# Editing a minibinder against an anti-sigma factor antagonist

Target, an anti-sigma factor antagonist: MTFTVTHARLDGGRARLRLAGELDLSTAPELTAAIDRLAAEGHRELLLDLTELTFCDSTGIAAFVRGDNLTAAAGGWLRITGATGRVARVLEMTGLADVLCYEADRADPATPAAS

Starting minibinder: SRAAELFHLLGLFIRILFRRLRRDARQGDPAEAVRRRKRMARRARRRYRRELGDEYAEVVERIFDEILEGVDRTGRELAAAQ

Here is the predicted structure of the unmutated complex.
Amino acid sequence: MTFTVTHARLDGGRARLRLAGELDLSTAPELTAAIDRLAAEGHRELLLDLTELTFCDSTGIAAFVRGDNLTAAAGGWLRITGATGRVARVLEMTGLADVLCYEADRADPATPAAS
Amino acid sequence: SRAAELFHLLGLFIRILFRRLRRDARQGDPAEAVRRRKRMARRARRRYRRELGDEYAEVVERIFDEILEGVDRTGRELAAAQ
């Protein structure tokens, strides 16, 4: 198995999606399906935990952008956390680190000043 | 190849940059949105220059000149529409 996504409800109706493995053309549909399912269940605030994600290419990045658009349209947010190594570099090269990163001790994304 | 992947990422960077510019300008101050996106673009130019090296220096500079010009143009258009 080269990619998994699991979720857990957080306080206030937020959801955390833990991504593990490699996010690319063949696996991105699993992420977009999970995001769509959570949105259909009313979750508008999604935190993507990338701690165990080992690879992400431009297809994976496009999936994050799609999720950001979907949640923003619903009045919510999508943020990422935990990226390291190559994945963190890809996020920096696309600029997503500057706009989607979530700091664990900060207020809800509706108040982040970093974007 | 690594260069090909970097140019694919650059394409996505451009899409993200202008999407955020339009979103922020509509929800707030277009001038501030332009300033933030230009800073983001200048940081990205330094990273792409470093990662792609001298072989691609001229094309990277040309691409980012167009990006910065586009940010200014889009900002003017959004401000005028308000």
């Amino acid at each position: 198995m080269t990619f998994t996504v699991t979720h857990a409800r957080l306080d206030g109706g937020r959801a955390r999606l833990r991504l593990a493995g490699e996010l690319d053309l063949s696996t991105a549909p699993e992420l977009t399906a999970a995001i769509d399912r959570l949105a259909a269940e009313g979750h508008r605030e999604l935190l993507l935990d990338l701690t165990e994600l080992t690879f992400c290419d431009s297809t994976g990045i496009a999936a994050f952008v799609r999720g950001d658009n979907l949640t923003a349209a619903a009045g919510g947010w999508l943020r990422i956390t935990g990226a390291t190594g190559r994945v963190a570099r890809v996020l920096e090269m696309t600029g997503l680190a500057d706009v989607l990163c979530y700091e664990a001790d900060r207020a809800d994304p509706a108040t982040p000043a970093a974007s | 190849s690594r260069a090909a992947e970097l140019f694919h990422l650059l394409g996505l960077f451009i899409r993200i940059l202008f999407r955020r510019l339009r979103r922020d300008a509509r929800q707030g101050d277009p001038a501030e949105a332009v300033r933030r996106r230009k800073r983001m673009a200048r940081r990205a130019r330094r990273r792409y220059r470093r990662e792609l090296g001298d072989e691609y220096a001229e094309v990277v500079e040309r691409i980012f000149d167009e990006i910065l010009e586009g940010v200014d143009r889009t900002g003017r258009e959004l401000a005028a529409a308000q």

All structures and outcomes here were computed predictions, and none was measured in an experiment.

## L12V and L52V

In the binder's first helix, L12 rested against the target's I61 and A62, while L52, in the second helix, had no lasting target contact. Shortening both to valine was predicted to stabilize the complex greatly, and this variant became the running best.

V12 now met the target's T94. Binder M40 picked up V99, R19 moved from N69 to V65, and L9 let go of S58 and T94. A smaller side chain at position 12 may have let the helices settle differently, but neither edit was tested alone.

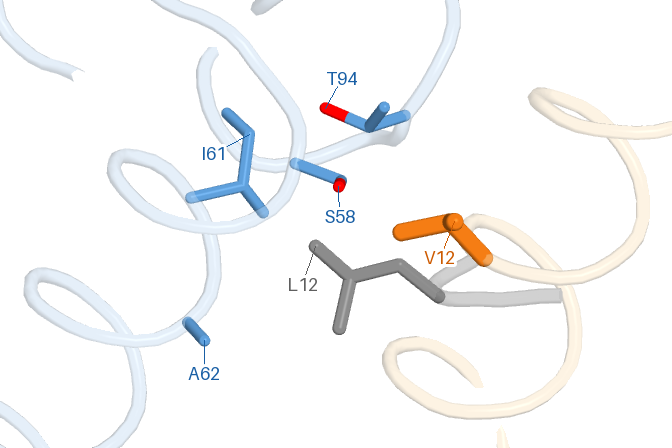
L12V, with the old side chain in gray, the new one in orange and target residues S58, I61, A62 and T94 in blue. The close-ups each come from a single predicted structure, whose polar contacts are dashed; the text goes by what most predictions agree on, which may be fewer bonds.

## Y48L

Binder Y48, in the second helix, lay against the target's M93 and hydrogen-bonded to its backbone. Leucine here was predicted to destabilize the complex severely, leaving no reliable binding pose. Leucine keeps hydrophobic character but has neither the ring nor the hydroxyl, so one or both probably mattered.

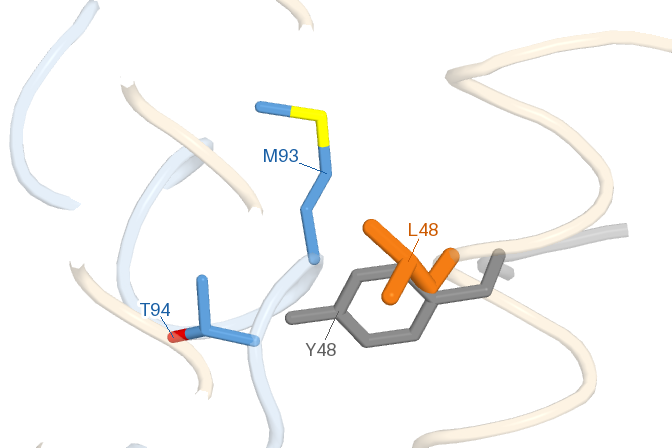
Y48L beside target residues M93 and T94.

## F13N and Y48L

This variant paired Y48L with an edit at first-helix F13, which covered the target's T94 and G95. The prediction was a strongly destabilized complex with no dependable placement of the binder. Since Y48L had done that alone, nothing could be concluded about the small, polar asparagine.

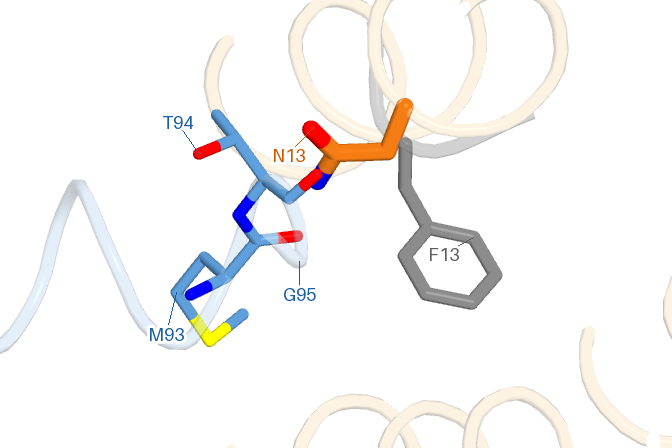
F13N, overlaid on the earlier design's pose, near target M93, T94 and G95.

## E5Y and M40A

Binder E5 only grazed the target's R86, whereas M40 stretched from the second helix across G95, D98 and V99. Together, the edits were predicted to destabilize the complex heavily, and its arrangement became uncertain. Alanine cannot fill the space of a methionine, making M40A the likelier cause, although trading a negative charge for a bulky ring at position 5 could also have hurt.

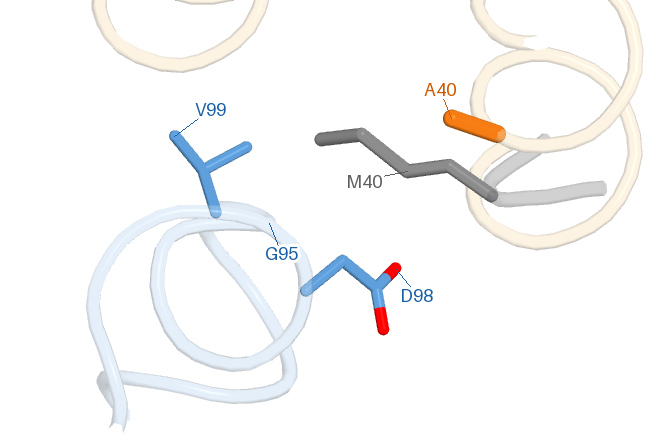
M40A with target residues G95, D98 and V99.

## R47G

In the binder's second helix, R47 leaned on the target's E92 and M93. A large predicted destabilization followed its replacement with glycine, and no trustworthy pose emerged. Glycine removes both the long side chain and a positive charge close to acidic E92, and it also tends to weaken helices.

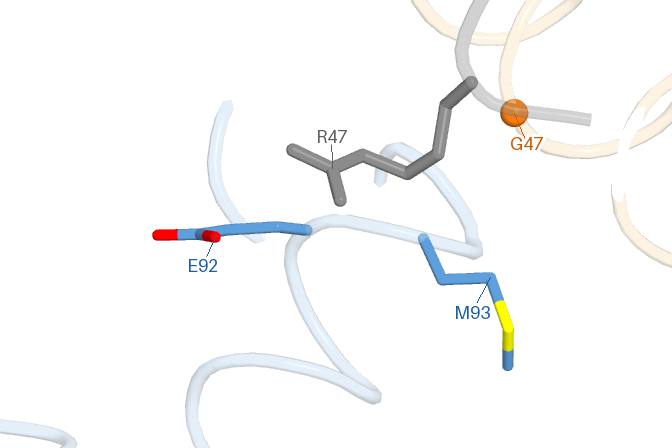
R47G next to target E92 and M93.

## L9G, R36M and E51G

Binder L9 and E51 touched the target's M93 from different helices, and R36 brushed S115 at the target's C-terminus. This combination was predicted to destabilize the complex badly, with the binder's position left unresolved. The glycines plausibly uncovered M93 and loosened both helices, but the blame could not be divided among the edits.

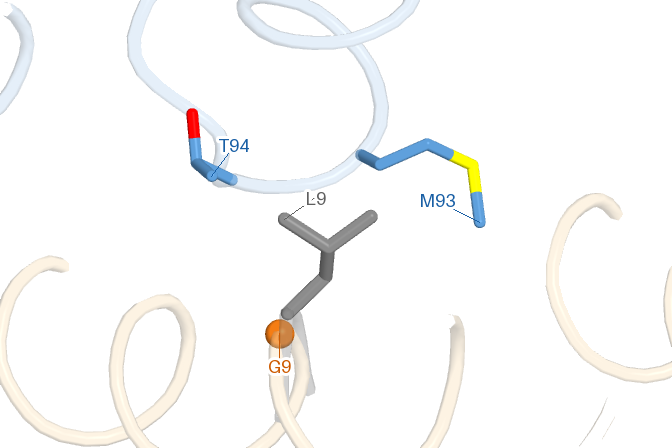
L9G, superimposed on the earlier design's pose, with target M93 and T94.

## R47Y

Here binder R47, the neighbor of target E92 and M93, was exchanged for a large aromatic residue. Tyrosine, too, was predicted to destabilize the complex sharply and gave no credible pose. Bulk and a hydrogen-bonding group were evidently not enough. With glycine and tyrosine both faring poorly, the site seemed to need arginine's charge or flexible reach.

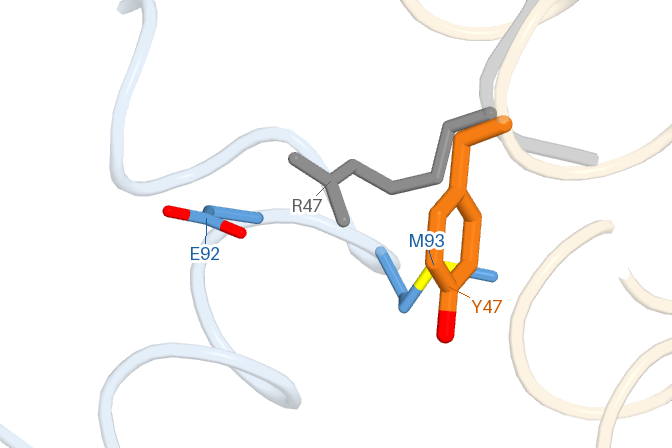
R47Y, placed on the earlier design's pose, beside target E92 and M93.

## E5R, I16L and R23L

Along the binder's first helix, E5 skimmed the target's R86, I16 nestled among V65, T94 and L96, and R23 formed a salt bridge with D68. The complex was predicted to be far less stable after these edits, and no clear docking was found.

R23L removed a charge pair, E5R put a positive charge near a target arginine, and I16L changed the branching of a side chain in a hydrophobic patch. Any of these could have contributed.

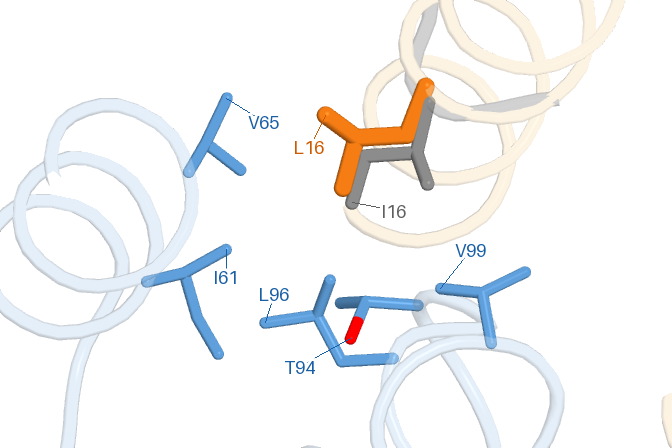
I16L, laid over the earlier design's pose, among target I61, V65, T94, L96 and V99.

## L9E, R43I and E51K

Binder L9 and E51 flanked the target's M93, while second-helix R43 made a salt bridge to D98. Changing them together was predicted to destabilize the complex markedly, leaving the pose in doubt. Likely costs included a carboxylate against hydrophobic M93, the lost partner for D98 and the charge reversal at position 51, though none was isolated.

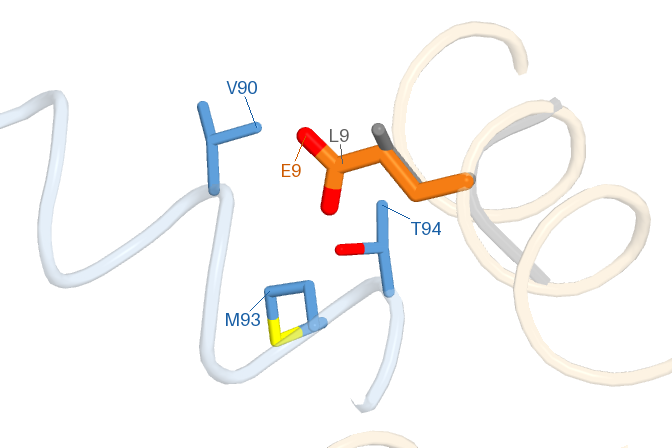
L9E, shown on the earlier design's pose, near target V90, M93 and T94.

## R19N

Binder R19, in the first helix, lay on the target's V65. Asparagine at this position was predicted to stabilize the complex clearly, and the edit was carried into the running best.

N19 made no persistent target contact, so new interactions did not explain the gain. Perhaps a long, charged side chain had been a poor neighbor for hydrophobic V65.

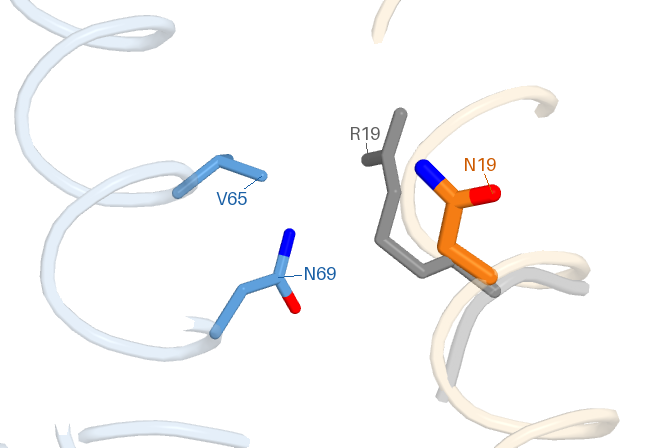
R19N with target residues V65 and N69.

## F13L

The ring of binder F13 spanned the target's T94 and G95. On its own, the edit to leucine was predicted to destabilize the complex substantially.

L13 still reached T94 but no longer touched G95. Glycine has no side chain, so it leaves backbone exposed, and a flat ring probably covered that surface better than a branched aliphatic group could.

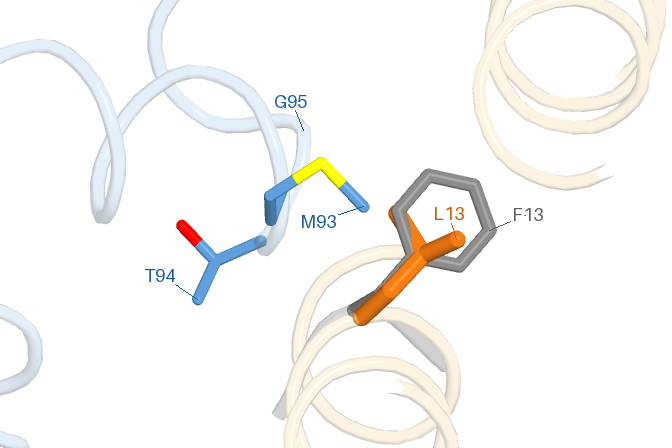
F13L against target M93, T94 and G95.

## R37W and Y48I

Second-helix R37 had only a glancing contact with the target's V99, while Y48 held M93 through packing and a backbone hydrogen bond. The pair of edits brought a steep predicted loss of complex stability and no well-defined pose. Isoleucine lacks the same ring and hydroxyl as leucine, so the result fitted a need for tyrosine at position 48. The tryptophan's share remained unknown.

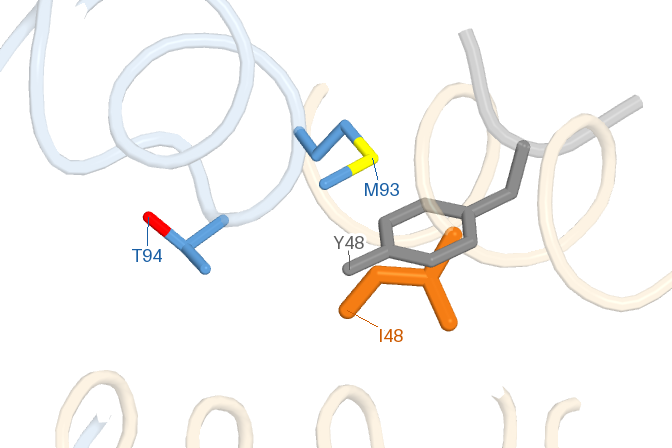
Y48I near target residues M93 and T94.

## R23E and R43L

Binder R23 and R43 formed salt bridges with the target's D68 and D98, respectively. Replacing both was predicted to destabilize the complex drastically, and the binder could not be placed with confidence. Glutamate would be expected to repel D68, and leucine offers D98 no countercharge. The result suggested that these acidic residues needed positive partners, without showing which mattered more.

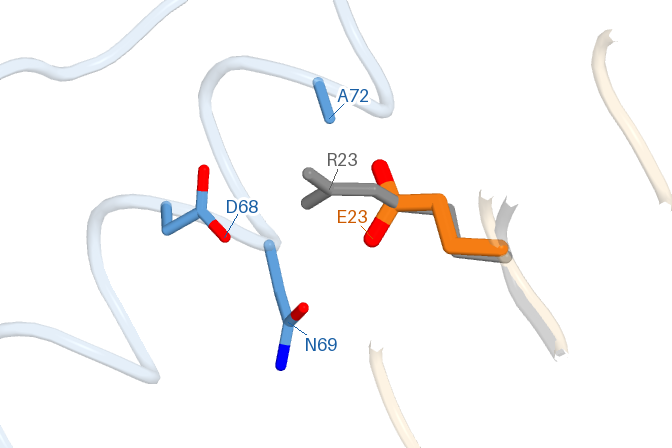
R23E, mapped onto the earlier design's pose, with target D68, N69 and A72.

## F13Y, R20V and R43Y

Binder F13 sat over the target's T94 and G95, and R43 paired with D98. First-helix R20 touched V99 and hydrogen-bonded to its backbone, although it also lay near the target's like-charged R79. This variant was predicted to destabilize the complex by a wide margin.

Y13 kept the contacts of phenylalanine. V20 still touched V99 but lost the hydrogen bond, and Y43 made no stable contact. Elsewhere, binder H8 gained a hydrogen bond and packing with S58, L9 shifted from M93 to T94, and M40 lost G95 and V99. Losing the arginines' polar interactions was a plausible cause, though the added hydroxyl at position 13 could not be cleared.

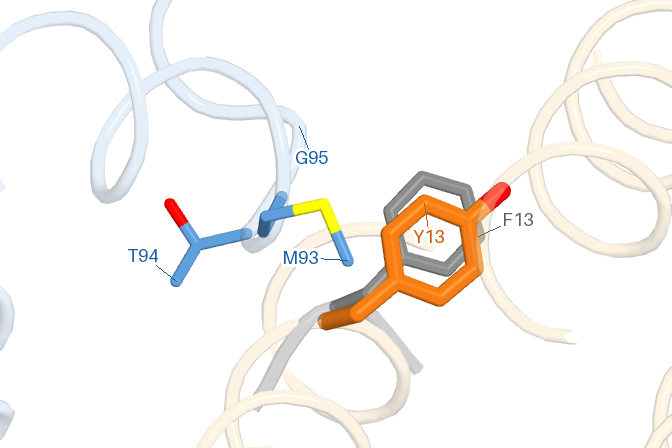
F13Y beside target M93, T94 and G95.

## I16V

Binder I16 contacted the target's V65, T94 and L96. Trimming it to valine was predicted to leave the stability of the complex essentially unchanged, and the running best kept isoleucine.

V16 retained only L96. The contacts that isoleucine's extra carbon allowed apparently added little in this design.

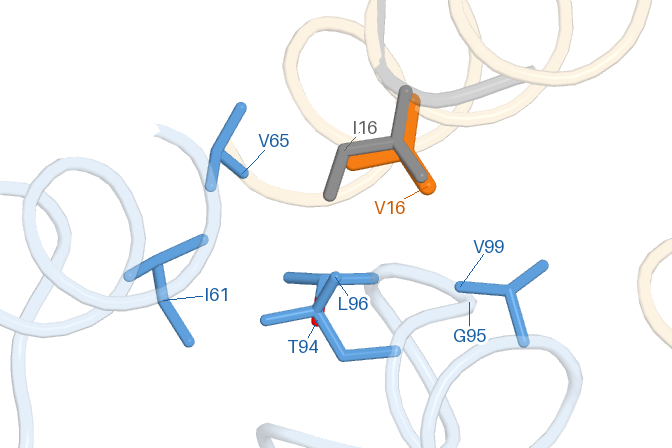
I16V among target I61, V65, T94, G95, L96 and V99.

## R15F, I16V and Q27A

This variant combined the same trimming of binder I16, which touched target V65, T94 and L96, with edits at R15 and Q27, first-helix residues with no regular target contact. It was predicted to stabilize the complex distinctly and became the running best, with all its edits retained.

F15 lay against V65, and V16 again touched only L96. A27 stayed clear of the target. Binder V12 added I61, N19 hydrogen-bonded to N69, and R23 gained a hydrogen bond to the backbone of D68. Because I16V alone had been neutral, the new ring on hydrophobic V65 was an attractive explanation. However, alanine's helix preference at position 27, or the combination itself, may also have helped.

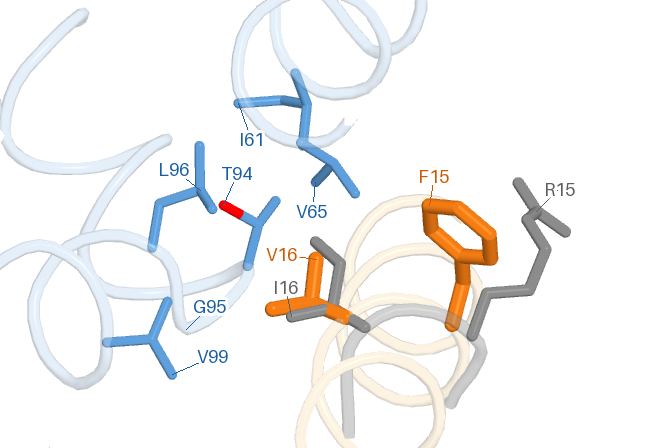
I16V and R15F with target I61, V65, T94, G95, L96 and V99.

## F13D, R20F and R23K

Binder F13 covered the target's T94 and G95, while R20 touched V99 and hydrogen-bonded to the backbones of V99 and A114. R23 engaged D68 through a salt bridge and a backbone hydrogen bond, bonded to N69 and rested on A72. These edits were predicted to destabilize the complex profoundly, with no convincing pose remaining.

Aspartate put a charge where a ring had packed, and phenylalanine could not supply R20's hydrogen bonds. Lysine kept the charge of R23 but is less able to bridge several partners. Their separate effects were not resolved.

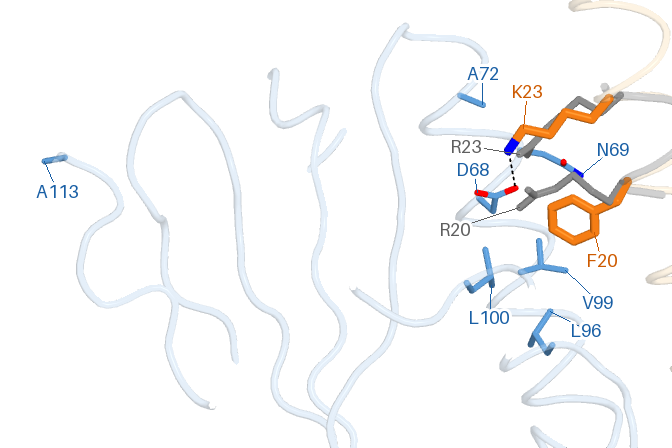
R20F and R23K near target D68, N69, A72, L96, V99, L100 and A113.

## What this target wants from a binder

The best design overall carried L12V, R15F, I16V, R19N, Q27A and L52V. It had a confidently modelled interface and was predicted to form a far more stable complex than the starting design.

Final sequence: SRAAELFHLLGVFIFVLFNRLRRDARAGDPAEAVRRRKRMARRARRRYRREVGDEYAEVVERIFDEILEGVDRTGRELAAAQ

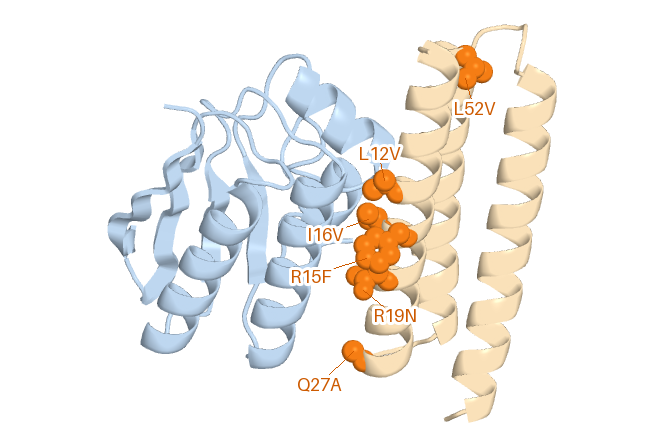
The final complex, with the target in pale blue, the binder in pale orange and side chains that differ from the start as orange spheres.

The predictions favored close packing over the target's M93, T94 and G95, ringed by polar interactions. The firmest evidence came from single edits, which supported phenylalanine at binder position 13 over T94 and G95, tyrosine at 48 against M93 and its backbone, and arginine at 47. In the final model, R47 touched E92, hydrogen-bonded to its backbone and formed a salt bridge with D98.

Along the target's I61, V65 and L96, the favored design had compact valines at binder positions 12 and 16 and a phenylalanine at 15. At 19, asparagine was preferred to arginine. Of these choices, only the asparagine showed a gain by itself.

Combined edits gave less direct support for hydrophobic L9 on the target's M93 and M40 across G95, D98 and V99. The same held for the binder's polar anchors: R23 at D68, R43 at D98, R20 at the backbone of V99 and A114, and E5 and E51, which both paired with R89 in the final model.

The predictions argued against aliphatic replacements for the rings at 13 and 48, and against glycine or tyrosine at 47. More tentatively, they disfavored glycine or a charge at 9, a small residue at 40, and removing or reversing the positive charges that faced the target's D68 and D98.